# Side-chain swaps in a minibinder against a gammaproteobacterial toxin

Target, a toxin from Gammaproteobacteria (possibly one domain of it): MSRYRLAPAADQDIEAIATYTFETWGEQQTELYLDSLAKLFSTIAESPYLGRERKEIRSGIFSRNHQKHIIFYRVSEDWVEILRVLHHARDVEGAFE

Starting binder, 88 residues: DDDDDDLDEEVIERLIEVAERARNERGISEEEYERLIEFIRRNAKDIRKLSPSQAQALIWRFKQYVENPGESVEEFLENVRRFLRRAR

The site combined the target's N-terminal strand, R3 to L6, with a helical surface extending from P8 to F41. It offered hydrophobic side chains, including L6, I14, F22 and L34, among charged ones such as R5, D11, E15 and E31.

In the starting model, binder helix 3 placed P52 and S53 against target F22, Q56 against target E27 and T30, and W60 among target L6, I14, L34 and A38. Binder R61 paired with target D11, while binder Q64, N68 and P69 met the strand. From helix 4, E75 reached target R5, and F83 and R86 met target E15.

All structures were computed, and every binding outcome is a prediction drawn from the modeled interface rather than a measurement. Swaps always refer to the binder, and the parent sequence means the best design at that point.

## Helix 3 and the loop after it

With S53P+W60E, binding was expected to decrease relative to the parent sequence, here the starting design. Binder S53 had rested on target F22, and W60 had covered a hydrophobic patch while hydrogen bonding to the backbone of target L34. Neither replacement held a consistent contact, and the binder sat in a different pose. A charged glutamate would be a poor match for that patch, although this pair alone could not assign the loss to either swap. The variant was dropped.

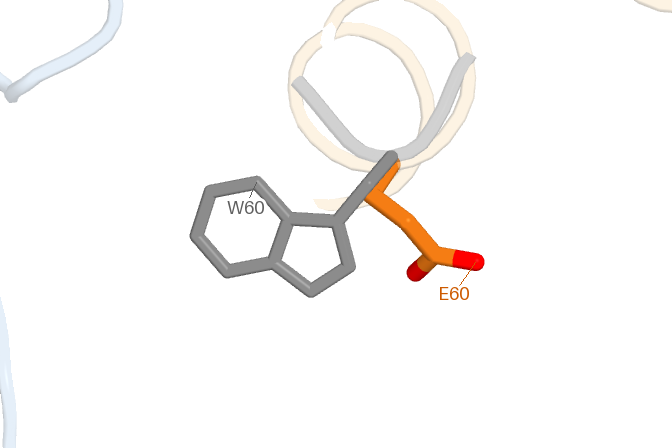
W60E, with the old binder overlaid on the new pose, the old side chain gray and the new one orange; target residues, blue in close-ups, were too distant to draw here. Each close-up shows one of several predicted models, with close polar atoms joined by dashes; the description keeps to bonds found in a majority of the models.

In silico, N68D lowered affinity for the target sharply. Binder N68, in the loop after helix 3, had lain against target Y4 and hydrogen bonded to its backbone. With aspartate, the binder could not be placed reliably, leaving no new contacts to read. Aspartate lacks the amide's hydrogen-bond donor and adds a negative charge, which may be costly beside the strand's backbone. N68 was retained.

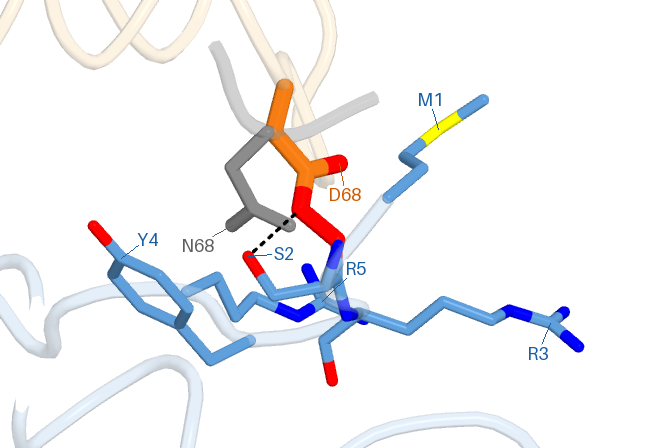
N68D beside target residues M1 through R5.

The predicted outcome for Q56N+E71A, compared with the parent sequence, was a loss. Binder Q56 had touched target E27 and T30 and hydrogen bonded to the E27 backbone, whereas the shorter asparagine met only target F22. In the loop, A71 gave up a marginal contact with target R5. Binder R61 also lost its packing against target L6 and D11, and Q64 its hydrogen bond to target Y4. Shortening residue 56 may have unsettled helix 3, but the swaps were not separated, and neither was kept.

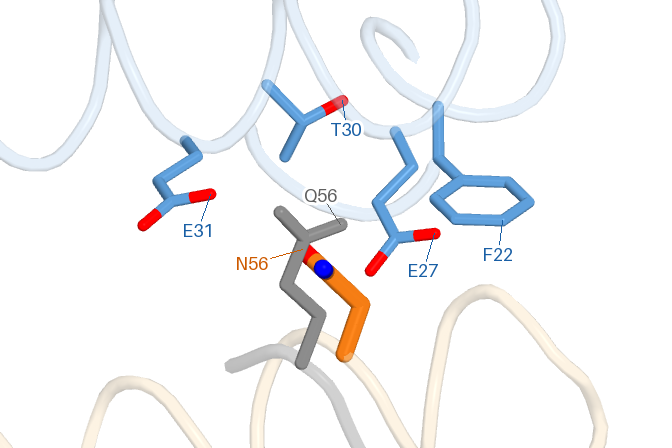
Q56N with target F22, E27, T30 and E31.

The S53P+Q56L variant probably bound better, according to the model. Binder P53 kept the contact with target F22 and added T19. L56 surrendered the glutamine's hydrogen bond but spread across target F22, E27, T30 and E31, and binder R14 gained a salt bridge to target E31. Nonpolar side chains plausibly suited the aromatic ring and the carbon-rich parts of its neighbors. Credit belonged to the pair, though proline's presence here suggested that W60E had driven the earlier loss. This variant became the parent sequence.

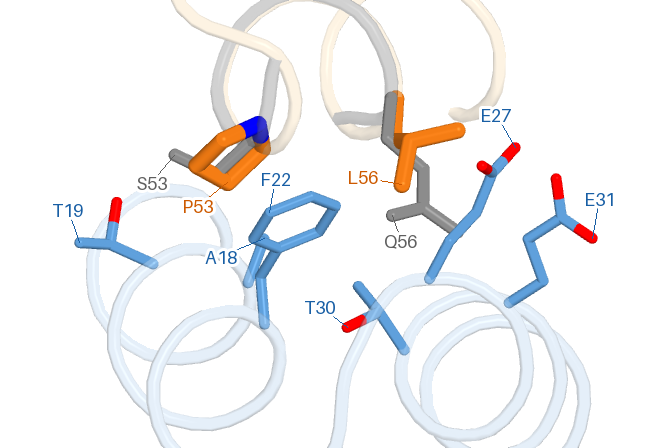
S53P+Q56L with target A18, T19, F22, E27, T30 and E31.

## Around target Y4 and R5

Set against the new parent sequence, E71Q was indistinguishable in predicted binding. This loop position only grazed target R5, whether charged or neutral, so its charge appeared to matter little. Binder Q64 gained contact with target A38 and R86 a salt bridge to target D11, while R61 lost contact with target L6. The swap was not carried forward.

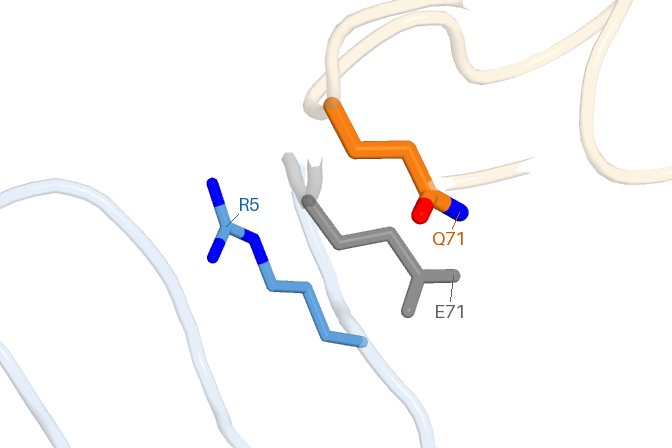
E71Q near target R5.

Once Q64D+F83Y was introduced, binding was expected to fall below that of the parent sequence. Binder D64 still hydrogen bonded to target Y4 and now also leaned against it, while Y83 met target E15 as phenylalanine had. The losses lay elsewhere, in the salt bridges from binder E75 to target R5 and from binder R86 to target E15. Either the new charge or the added hydroxyl might have disturbed how helix 4 sat. Both swaps were discarded.

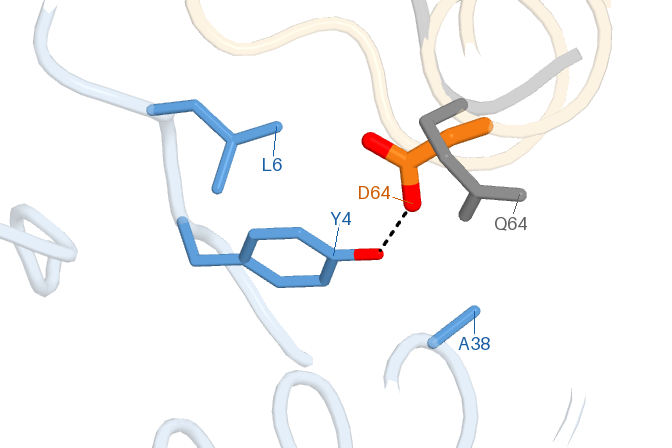
Q64D with target Y4, L6 and A38.

## Along the target's helices

In silico, R14M left affinity essentially unchanged. Binder R14, on helix 1, had formed a salt bridge with target E31, and methionine made no lasting contact in its place. The bridge apparently contributed little, as often happens when water competes for both charges. The parent sequence stood.

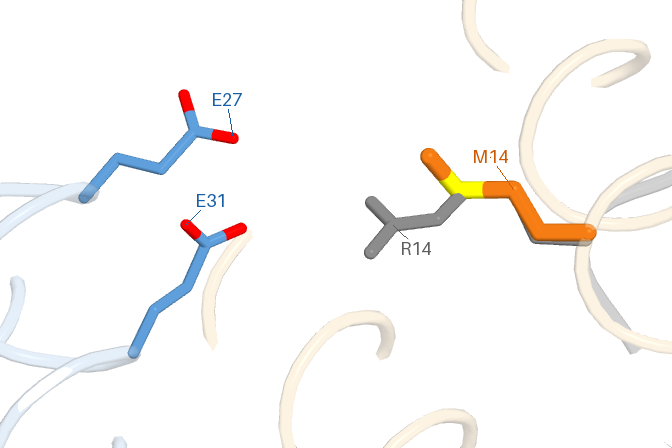
R14M with target E27 and E31.

For P53L, the computed outcome against the parent sequence was a large loss. Binder P53 had fitted against target T19 and F22, but the leucine variant yielded no dependable binding arrangement. Since both serine and proline had been accommodated, leucine may have been too bulky for this spot early in helix 3, though no contacts were available to confirm that. Proline stayed.

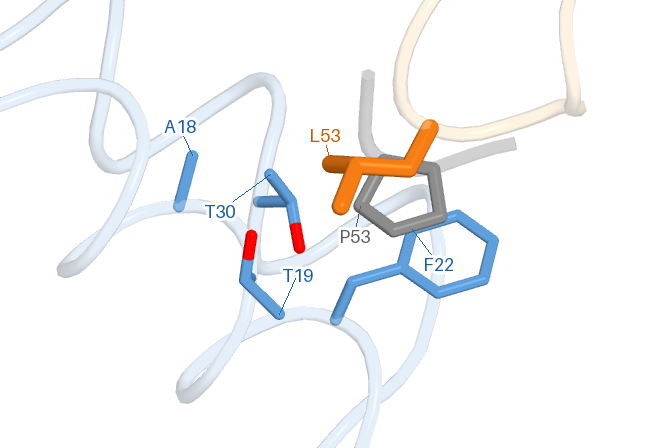
P53L with target A18, T19, F22 and T30.

The R82L variant probably bound about equally well, as modeled. Binder R82, on helix 4, had only brushed target P8, and leucine found no regular partner. Elsewhere, binder Q54 came against target E15 and hydrogen bonded to it, without evident benefit. Position 82 seemed peripheral, and the swap was left behind.

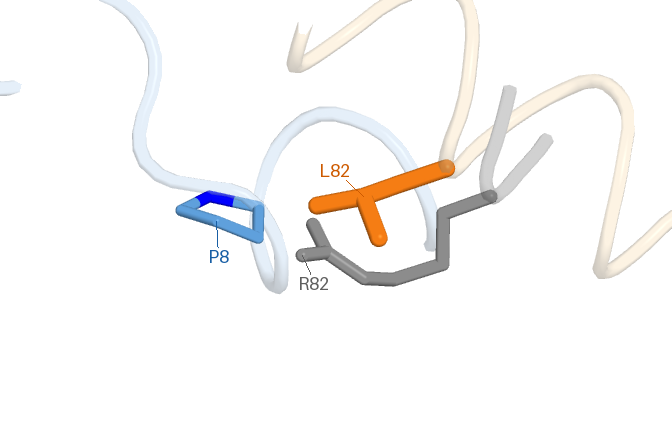
R82L near target P8.

## The N-terminal strand and the neighboring hydrophobic patch

When E75D was compared with the parent sequence, their predicted binding could not be told apart. The shorter acid reduced the salt bridge with target R5 to a glancing contact. Binder P69 picked up target M1, while R61 lost its packing with target L6 and N68 with target Y4. The R5 bridge thus looked dispensable here, suggesting that its loss alone had not explained Q64D+F83Y. E75 remained.

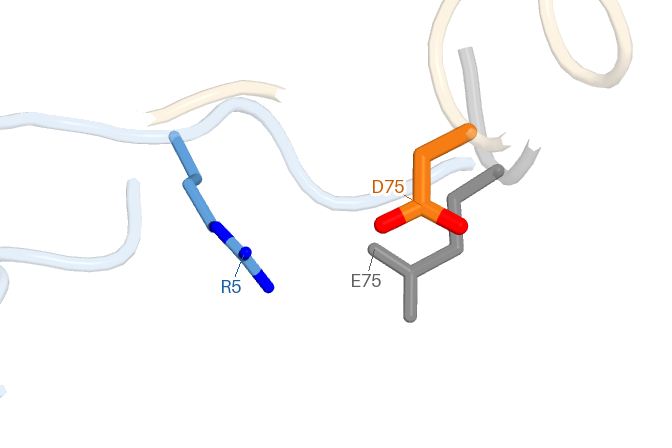
E75D near target R5.

With E67A+N68K, binding was expected to stay level with the parent sequence. Binder position 67 had no persistent target contact before or after, and K68 lay against target Y4 as N68 did. In this parent sequence, N68 already lacked its original backbone hydrogen bond. Tolerance of lysine hinted that the trouble with N68D had been the negative charge more than the missing amide, although the backgrounds differed. Neither swap was adopted.

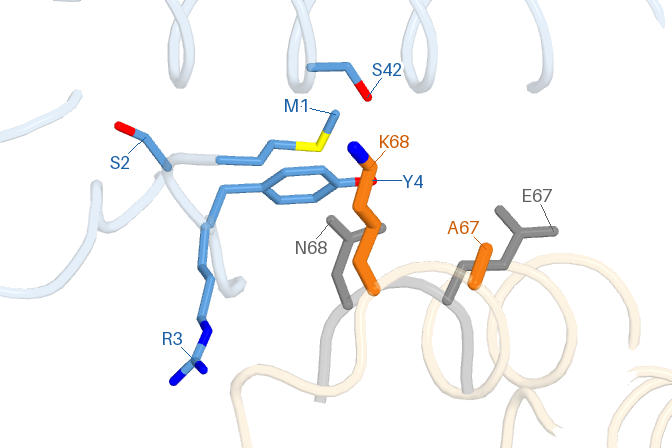
E67A+N68K with target M1, S2, R3, Y4 and S42.

In silico, W60H+N68Y reduced affinity. Binder W60 had spanned target L6, I14, L34, A38 and F41 and hydrogen bonded to the L34 backbone. Histidine retained only packing against L34. Binder Y68 kept target Y4 and added S42, but Q64 lost its hydrogen bond to Y4. The smaller, more polar ring at position 60 seemed the likelier cause, though a cost from the tyrosine could not be excluded. The variant was set aside.

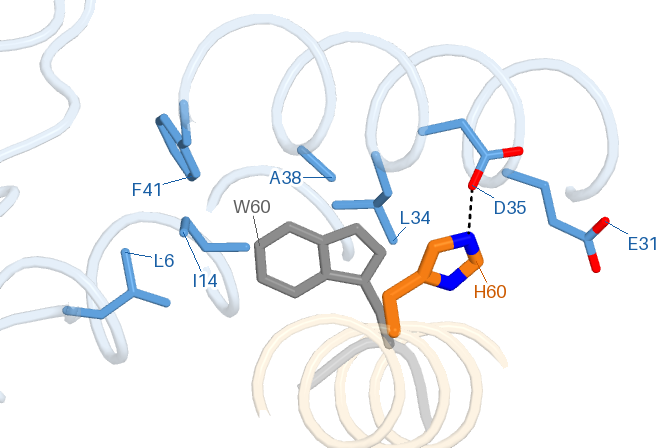
W60H with target L6, I14, E31, L34, D35, A38 and F41.

The modeled result for R14E+G70A, relative to the parent sequence, was a wash. Reversing the charge at binder position 14 removed the bridge to target E31, again with no apparent penalty. In the loop, G70 had skimmed target R5, whereas A70 rested against target R3, and binder P69 gained a backbone hydrogen bond with R3. These changes were either minor or offsetting, and neither swap was kept.

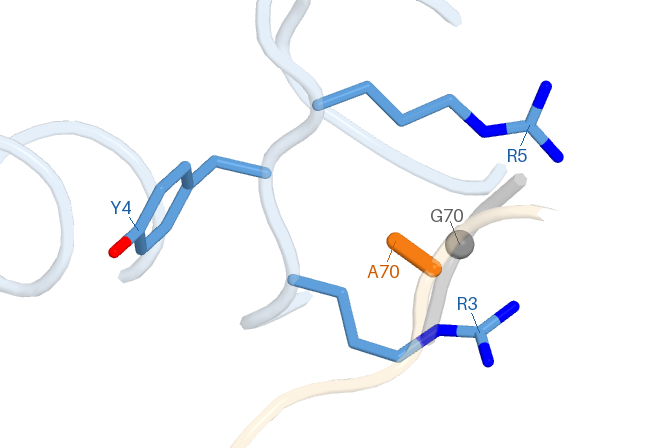
G70A with target R3, Y4 and R5.

The F76L variant probably bound the target better, by prediction. Neither phenylalanine nor leucine at this helix 4 position made sustained contact with the target, and the only contact change was that binder R61 left target L6. The contacts did not explain the gain. A smaller side chain might have altered packing within the binder, but that was conjecture. F76L joined S53P and Q56L in the parent sequence.

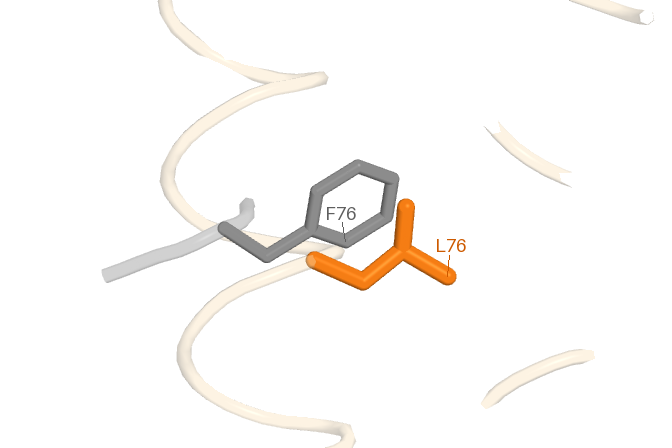
F76L, with no target residue near enough to draw.

Set against this parent sequence, W60Y+F83Q was predicted to bind less well. Binder Y60 lay against target E31, L34 and D35, giving up tryptophan's contacts with L6, I14, A38 and F41 and its backbone hydrogen bond. Binder Q83 still met target E15. Binder R61 regained target L6, but Q64 lost its hydrogen bond to target Y4. As with histidine, a single ring seemed unable to replace the indole, although F83Q may have shared responsibility. The parent sequence was unchanged.

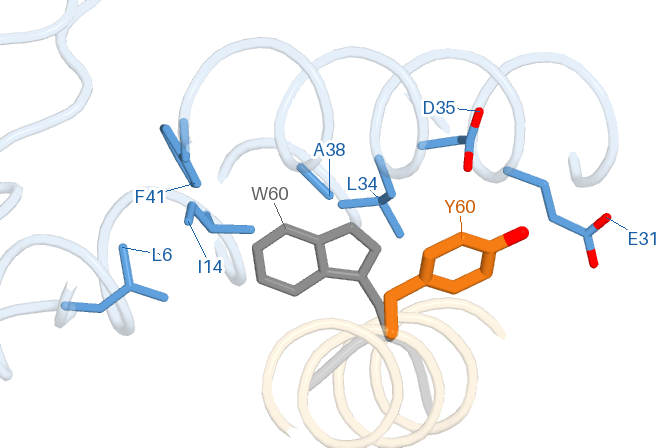
W60Y with target L6, I14, E31, L34, D35, A38 and F41.

With Q64V+E78R in place, binding was expected to increase over the parent sequence. Binder V64 replaced a hydrogen bond to target Y4 with nonpolar contact against the same residue, a plausible fit for an aromatic neighbor. Position 78, on helix 4, held no stable target contact with either charge. Valine offered the more direct explanation, but the charge reversal could have affected the binder's fold or its attraction to the acidic site. Both swaps were carried forward.

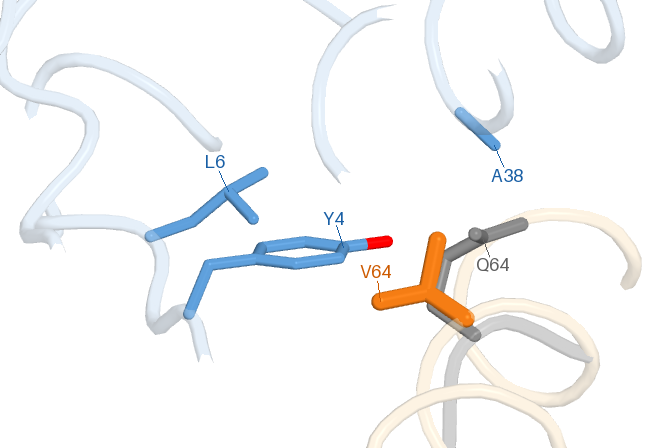
Q64V with target Y4, L6 and A38.

## The interface as a whole

The best design carried S53P+Q56L+Q64V+F76L+E78R. It was predicted to bind far better than the starting design, and its interface was modeled with confidence.

Its sequence: DDDDDDLDEEVIERLIEVAERARNERGISEEEYERLIEFIRRNAKDIRKLSPPQALALIWRFKVYVENPGESVEELLRNVRRFLRRAR

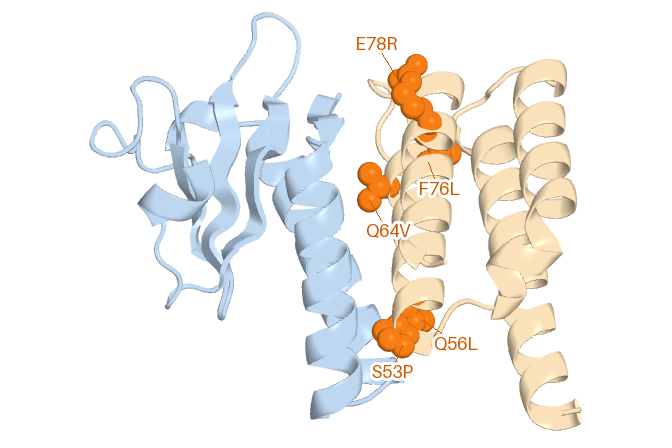
The final complex, with the target pale blue, the binder pale orange and side chains that differ from the start as orange spheres.

The predictions favored a largely nonpolar face on binder helix 3. At its center was W60, covering target L6, I14, L34, A38 and F41 while hydrogen bonding to the L34 backbone. Around target F22, they favored a compact proline at binder position 53 together with leucine at 56, alongside the unchanged P52. Target Y4 was best served by binder V64, introduced with R78, and by asparagine at 68, where lysine was also tolerated. Leucine was preferred to phenylalanine at binder position 76 despite having no lasting target contact.

Salt bridges surrounded this face, including binder R61, K63 and R86 to target D11, D35 and E15, respectively. Those binder positions were never swapped, while the bridges from binder R14 and E75 could each be lost with little predicted effect. The clearest things to avoid were leucine at 53 and aspartate at 68, each a large predicted loss on its own. The predictions also disfavored the pairs Q56N+E71A and Q64D+F83Y, and every variant that replaced W60, though each of those carried a second swap.